Client: My target is a 2Fe-2S ferredoxin-type domain-containing protein from Pseudomonadota.

Target sequence: MLGCFLLIKVIFITDSDGKEFIVNCPSGKTLMEVAYKNNIPGIIAECGGACACATCHVIIDDDWIEHVELPNSMEDDMLDFAYDRQENSRLSCQIKLDERLNGLIVHIPPKQN

Starting binder: SNYYYYELLNMLRALGVSPEIAAIAKRLYDVYVDNYISPDTSPDEERRIFDDMFAKFRRFILFRMELEQ

Folding the sequences together gives this model.
């Protein structure tokens, strides 16, 4: 039980085929860092985490929308360049994981461009 | 049509972007067009959509150039 206290669970769902990827990671990482480290398909780390490209686009599951902060103005503008932007779209490099997000479900769009 | 792509190329030239940034910019342009322009988009709406795009785009290109330094 104590080991689970220090880790949070994130569930990536690839919308192309519905596959689930369940990852346990330490609090304080960005969602993109976790996806990259765990080789989650469909998230491209083209800018190396600098968050200056729209290739880290994810869609927050409807059940989690109110637990994740809205994008700031700069992210909101960049999301216009993300392929097939949705209401729940975020850039995964802008989501810092903490214990409040334990169990977070995110969807990976079928294309990043 | 080609007028807005020409406008993009002029902006990239004026900013002096690297070939790498130019490639990214062209890709982002194509994605934006796919997201917001349809056969039903009137010329006046198209102008407004592209004006909005270019305002946002300049900001991101300048930021991207800063990261290269």
């Amino acid at each position: 039980m104590l080991g689970c206290f220090l880790l949070i669970k994130v569930i990536f769902i690839t919308d192309s085929d519905g596959k689930e990827f369940i990852v346990n990671c330490p609090s304080g990482k960005t969602l993109m860092e976790v996806a990259y480290k765990n080789n989650i398909p469909g998230i491209i780390a083209e800018c190396g985490g600098a968050c200056a490209c729209a290739t880290c686009h994810v869609i927050i599951d409807d059940d989690w929308i109110e637990h994740v902060e809205l994008p700031n103005s700069m992210e909101d503008d960049m999301l216009d360049f993300a392929y097939d932007r949705q209401e729940n779209s975020r850039l995964s490099c802008q989501i810092k994981l903490d214990e409040r997000l334990n169990g977070l479900i995110v969807h990976i769009p079928p294309k990043q461009n | 049509s080609n007028y807005y792509y020409y406008e993009l190329l002029n902006m990239l030239r004026a900013l002096g972007v690297s070939p790498e940034i130019a490639a990214i910019a062209k890709r982002l342009y194509d994605v934006y067009v796919d997201n917001y322009i349809s056969p039903d988009t009137s010329p006046d709406e198209e102008r407004r959509i592209f004006d909005d795009m270019f305002a946002k785009f300049r900001r991101f290109i300048l930021f991207r150039m800063e990261l290269e330094q």

Consultant: Every structure and outcome here is a computed prediction, and none rests on a binding measurement.

Client: Would ordering K56R give me a better binder than I have now?

Consultant: No, it is predicted to be worse. The binder's Lys56, in helix 3, forms a salt bridge with target Asp80 and lies against Asp77 and Phe81. With arginine, no reliable binding arrangement emerges. The positive charge is preserved, so the trouble may be arginine's longer reach and broader tip.

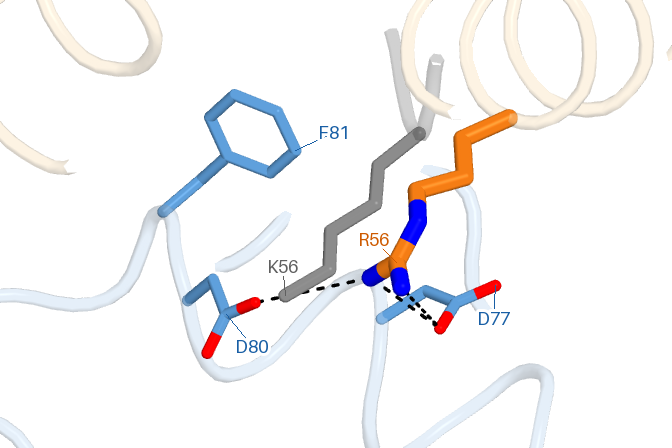
K56R beside target Asp77, Asp80 and Phe81, with the old side chain in gray, the new one in orange and target residues in blue. Dashes in these pictures mark polar contacts in a single prediction; a bond that most other predictions lack is treated as absent in the text.

Client: For the F60L design, which way does binding move?

Consultant: Upward: predicted binding improves, and this becomes the baseline. Leucine keeps the contacts that this helix 3 phenylalanine makes with target Met74, Asp77, Met78 and Phe81, while binder Ile24 gains one with target Glu46. A smaller, more flexible hydrophobic side chain may settle more easily against this helical patch.

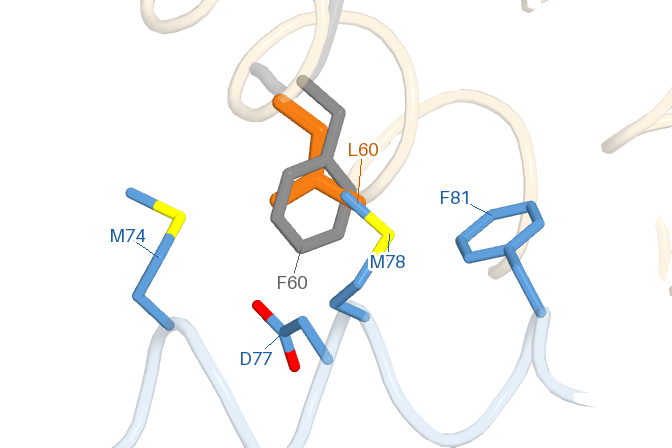
F60L with target Met74, Asp77, Met78 and Phe81.

Client: Where does Y32L land relative to the baseline?

Consultant: Below it, by prediction. The binder's Tyr32, in helix 2, rests against target Asp80 and Phe81, and the leucine design cannot be placed with confidence. A broad, flat ring probably covers that surface better than a short branched chain.

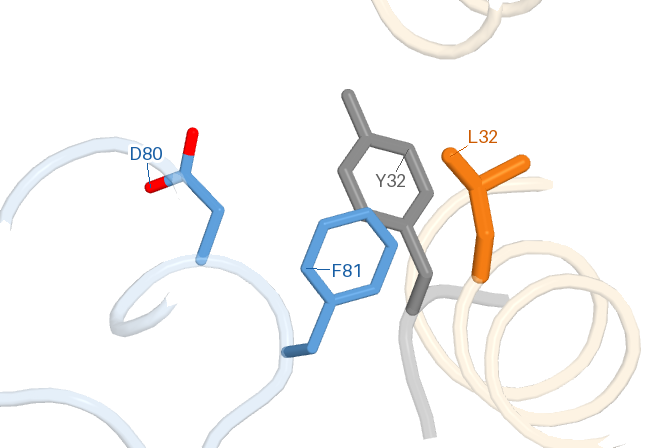
Y32L with target Asp80 and Phe81.

Client: Would R59M give me a better binder?

Consultant: No, the prediction is a far worse one. The binder's Arg59, in helix 3, makes a salt bridge with target Asp77 and touches Met74. With methionine, the complex is uncertain. Methionine offers hydrophobic surface but is a poor partner for a carboxylate, which suggests that the polar link to Asp77 matters.

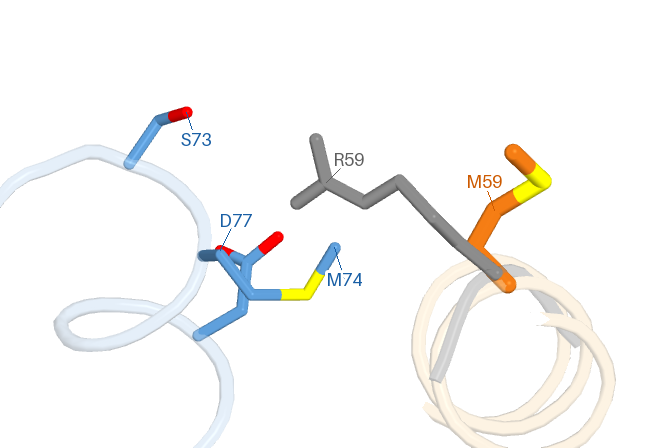
R59M laid onto the earlier design's pose, with target Ser73, Met74 and Asp77.

Client: In which direction does F63V take binding?

Consultant: Downward: modelled binding deteriorates. The binder's Phe63, further along helix 3, lies against target Met74, and the valine design has no dependable placement. Methionine pairs well with aromatic rings, and valine may be too short to reach it. Valine is also less comfortable in a helix.

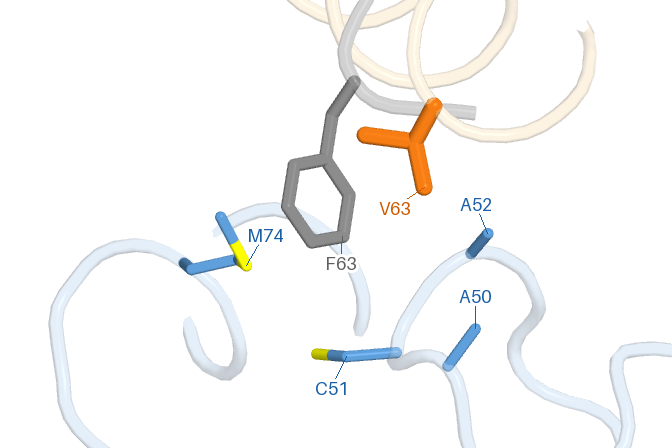
F63V with target Ala50, Cys51, Ala52 and Met74.

Client: How does K56Y compare with the baseline?

Consultant: It is predicted to fall far below. In the baseline, binder Lys56 touches target Asp77 and pairs with Asp80, whereas the tyrosine design yields no trustworthy complex. A bulky, neutral ring cannot form that salt bridge and probably suits this acidic spot poorly.

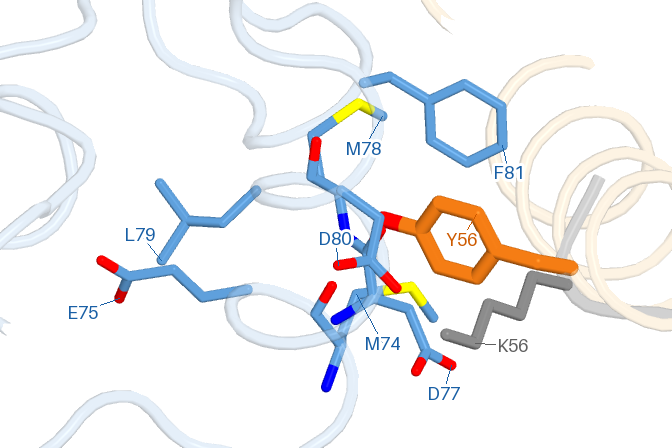
K56Y laid onto the earlier design's pose, with target residues including Asp77, Asp80 and Phe81.

Client: Would I get a better binder by ordering F57L?

Consultant: Yes, a far better one is predicted, so F57L joins F60L in the baseline. Both side chains at this helix 3 position touch target Phe81. Elsewhere, binder Arg59 loses contact with target Met74, and binder Leu60 with target Asp77. These contacts don't explain so large a gain, though leucine may fit around the target's ring with less crowding.

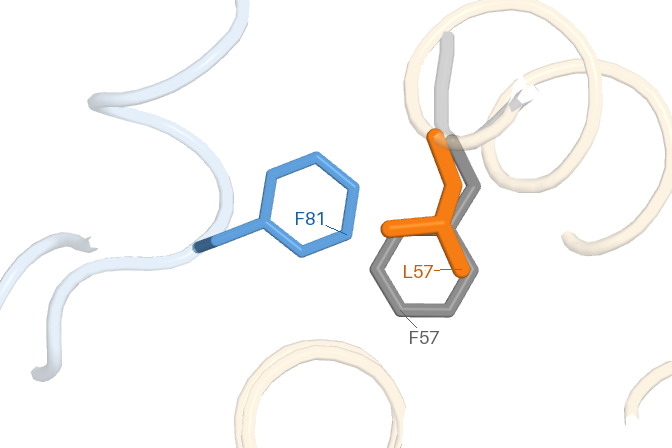
F57L with target Phe81.

Client: What is the direction of any change with L28V and F63T together?

Consultant: Steeply downward, in the prediction. The binder's Leu28, in helix 2, nestles against target Cys53, Met78 and Phe81, while binder Phe63 meets target Met74. With both shortened, no convincing arrangement appears. Lost hydrophobic reach is a plausible cause, but neither mutation's share can be separated out, even though shortening Phe63 to valine also fares poorly.

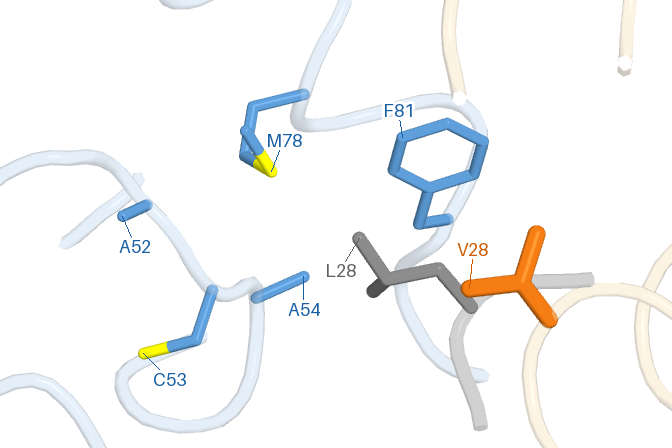
L28V with target Ala52, Cys53, Ala54, Met78 and Phe81.

Client: Where does the design with K56N and L60T land?

Consultant: Far below the baseline in predicted binding, and it sits differently on the target. Binder Lys56 gives up its salt bridge to target Asp80, and the asparagine instead touches target Ala50 and hydrogen bonds to Gln94. Binder position 60 leaves target Met74, Met78 and Phe81, with threonine bonding to the backbone of Gly48, Gly49 and Ala50. Removing a charged anchor and a hydrophobic one together apparently costs more than the new hydrogen bonds return.

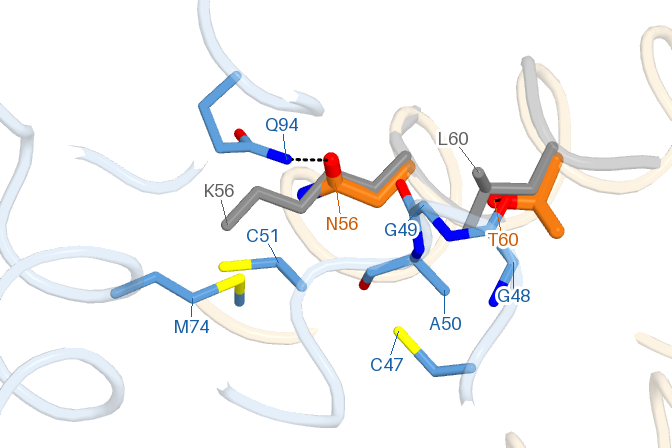
K56N and L60T, with the old binder laid onto the new pose, near target Gly48, Gly49, Ala50, Met74 and Gln94.

Client: Would ordering Y32H with L67V improve my binder?

Consultant: No, expect a worse binder. Histidine at binder position 32 keeps target Phe81 but loses Asp80. The binder's Leu67 touches target Ala50, whereas valine there finds no consistent partner. Binder Leu60 does regain target Asp77, but both mutations shed contact, and either could account for the decline.

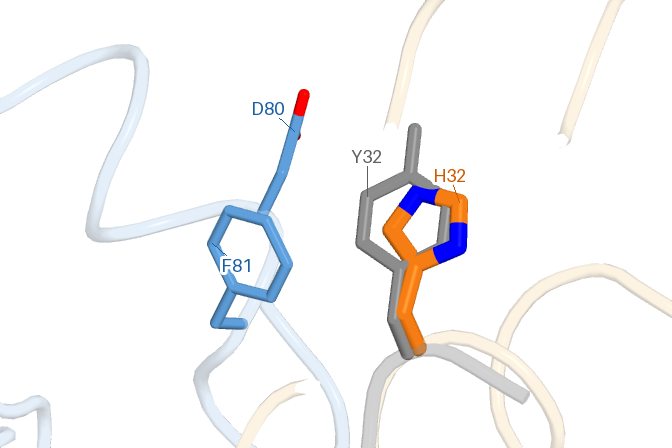
Y32H with target Asp80 and Phe81.

Client: For V31A with R64M, which way does binding go?

Consultant: Upward: computed binding improves, and both mutations enter the baseline. In helix 2, binder Val31 touches target Phe81, Ala82 and Tyr83, while alanine touches Asn113 instead. In helix 3, binder Met64 meets target Ala52 just as arginine does. Target Asn113 loses binder Arg27 but gains a hydrogen bond from binder Asn35, and binder Ile24 and Leu60 pick up target Ala52 and Asp77, respectively. Alanine may let the helix settle, and methionine may suit a nonpolar neighbour, but the credit belongs to the pair.

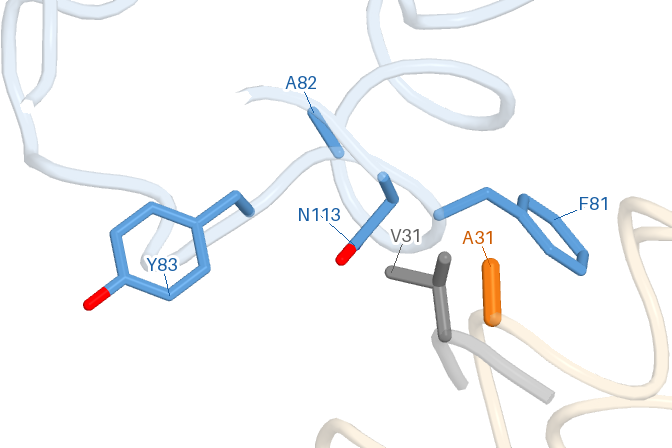
V31A with target Phe81, Ala82, Tyr83 and Asn113.

Client: Where does Y36W with L57V stand against that baseline?

Consultant: Below it, according to the prediction. The binder's Tyr36, in helix 2, only grazes target Asp80, and tryptophan adds a hydrogen bond to that residue's backbone. Binder Val57 still touches target Phe81, as leucine does. The contacts don't account for the drop. Valine may fit more loosely, or tryptophan may be too bulky.

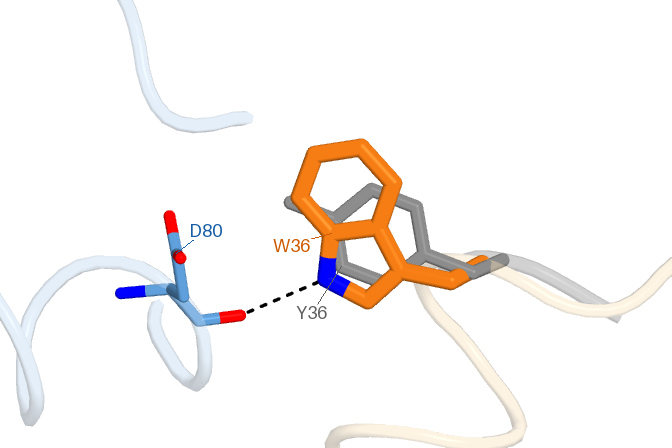
Y36W with target Asp80.

Client: Would R59H be a better binder to order?

Consultant: No, it is predicted to be about equivalent, so the baseline keeps Arg59. Histidine replaces the salt bridge to target Asp77 with a hydrogen bond and also lies against target Ser73 and Met74. Given methionine's poor showing, this suggests that Asp77 needs a polar partner, though not necessarily a fully charged one.

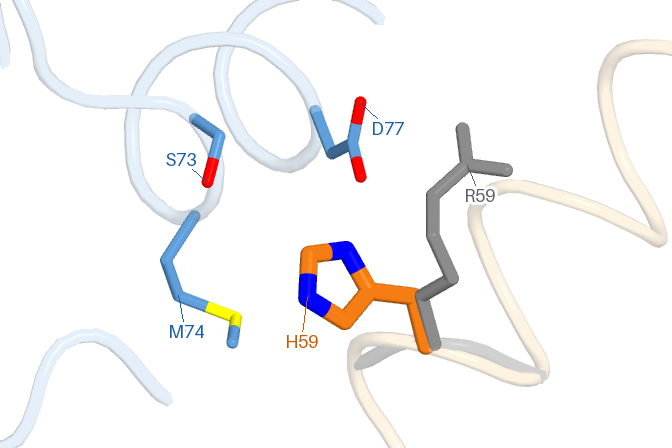
R59H with target Ser73, Met74 and Asp77.

Client: Does I24L shift binding in either direction?

Consultant: No real change is predicted, and Ile24 stays. Either side chain at this helix 2 position touches target Ala52, so the spot seems to accept both hydrophobic shapes. The hydrogen bond from binder Asn35 to target Asn113 disappears without evident cost, which suggests it contributes little.

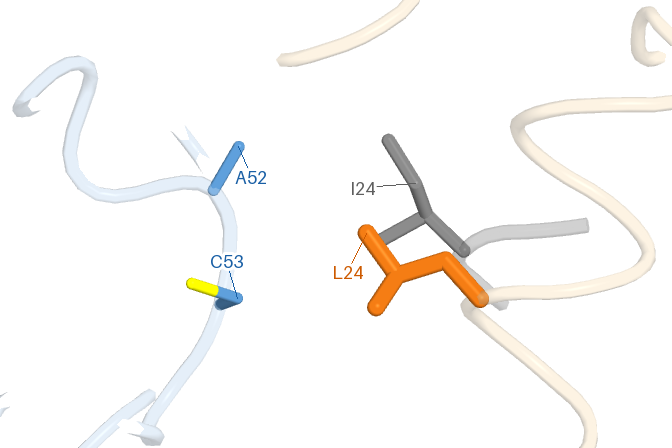
I24L with target Ala52 and Cys53.

Client: Where does Y36K land relative to the baseline?

Consultant: Far below it in the predictions. Lysine might look like a natural partner for target Asp80, but like tyrosine it hardly reaches that residue. Meanwhile, binder Asn35 loses its hydrogen bond to the Asp80 backbone, and binder Asp52 comes close to that same negatively charged target residue. The lost bond and the like-charge repulsion may explain the fall.

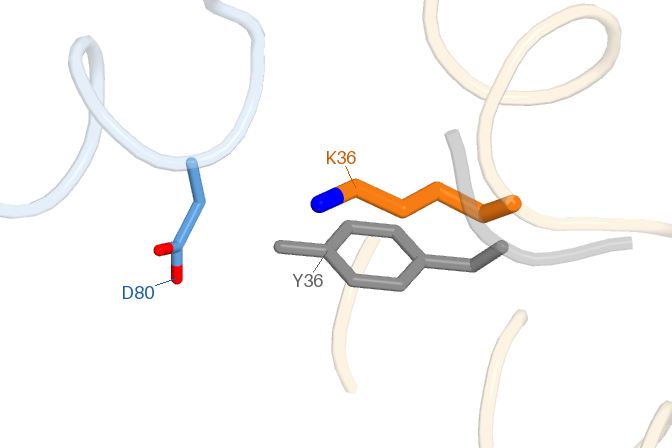
Y36K with target Asp80.

Client: Would ordering L60E give me a better binder?

Consultant: No, a far worse one is expected. The binder's Leu60 spans target Met74, Asp77, Met78 and Phe81, while glutamate retains only Met78. Binder Ile24 also loses target Ala52. A carboxylate is probably costly to bury in this largely hydrophobic patch, especially with an aspartate nearby.

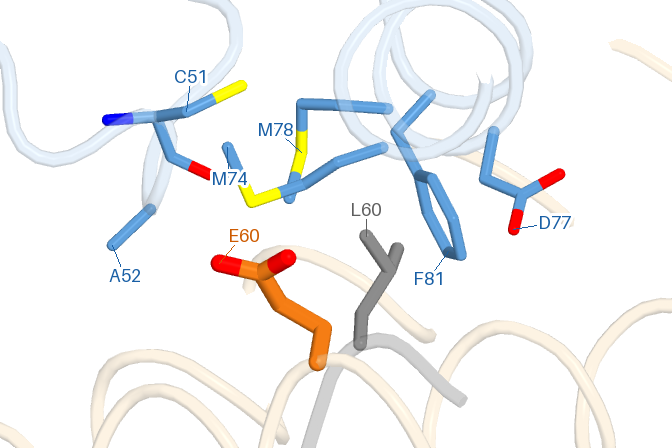
L60E with target Ala52, Met74, Asp77, Met78 and Phe81.

Client: Which way do A31M and R59E together move binding?

Consultant: Sharply downward, as modelled. In the baseline, binder Ala31 touches target Asn113 and binder Arg59 pairs with target Asp77, but this design has no reliable placement. Glutamate would be expected to repel Asp77, and methionine may crowd the space alanine occupies. Either or both could be responsible.

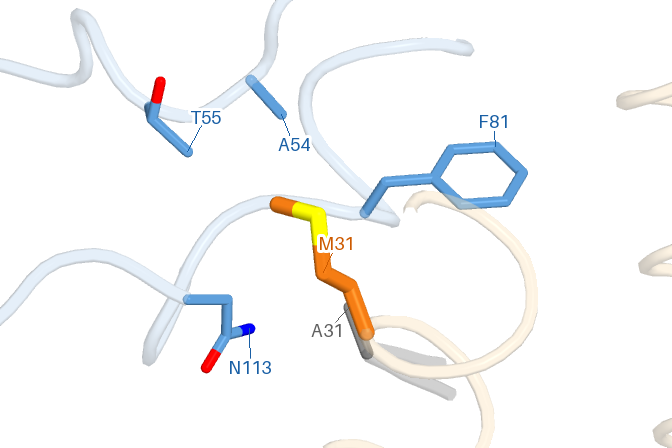
A31M with target Ala54, Thr55, Phe81 and Asn113.

Client: How does L60I rank against the baseline?

Consultant: On par, by prediction, so Leu60 stays. Isoleucine keeps target Asp77, Met78 and Phe81 but loses Met74, and binder Ile24 loses target Ala52. A hydrophobic side chain of this size seems to matter more than where it branches.

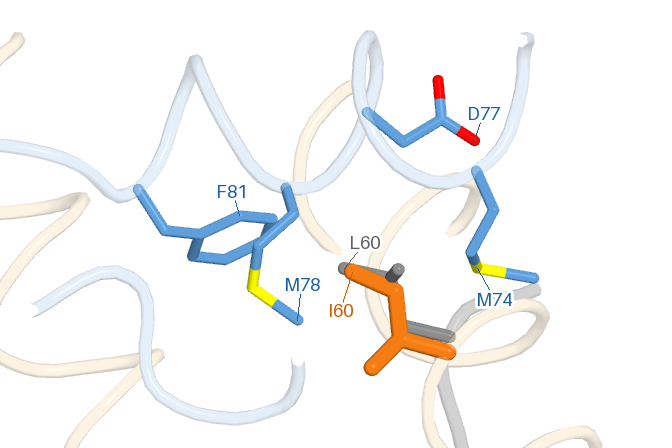
L60I with target Met74, Asp77, Met78 and Phe81.

Client: Which design is best overall?

Consultant: The one carrying V31A, F57L, F60L and R64M. It is predicted to bind far better than the starting design, and its interface is modelled with confidence.

Final binder: SNYYYYELLNMLRALGVSPEIAAIAKRLYDAYVDNYISPDTSPDEERRIFDDMFAKLRRLILFMMELEQ

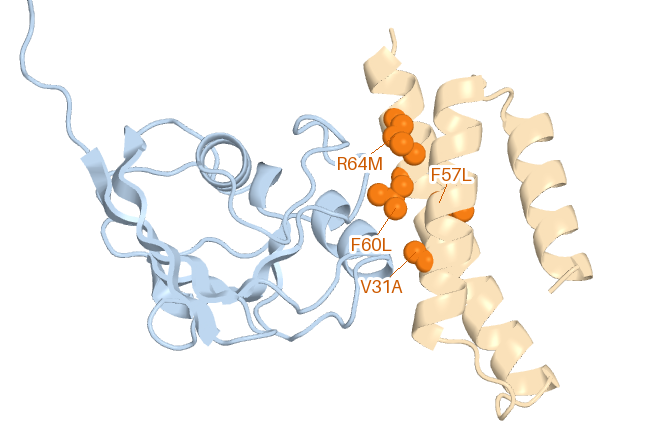
The whole final complex, with the target in pale blue, the binder in pale orange and the side chains that differ from the start as orange spheres.

Client: So what does this target want from a binder?

Consultant: The predictions favor a well-fitted hydrophobic surface around target Phe81 and the nearby Met74 and Met78. Binder Leu28, Tyr32, Met53, Leu57, Leu60 and Phe63 supply it. Size preferences depend on position: leucine beats phenylalanine at 57 and 60, and isoleucine serves about as well at 60, yet the aromatic rings at 32 and 63 beat smaller aliphatic replacements.

They also favor polar partners for the target's acidic edge. That means lysine at binder position 56 for target Asp80, and arginine or histidine at 59 for target Asp77, with binder Asn35 hydrogen bonding to the backbone of target Asp80 and Ala82. Toward the target's loops, binder position 24 accepts isoleucine or leucine, and binder Ala31 and Met64 are favored as a pair.

In the binder, the predictions argue against glutamate at 60, methionine at 59, arginine or tyrosine at 56, and lysine at 36. Valine at 28 or 57, threonine at 60, methionine at 31 and glutamate at 59 also call for caution, though each appears only alongside another mutation.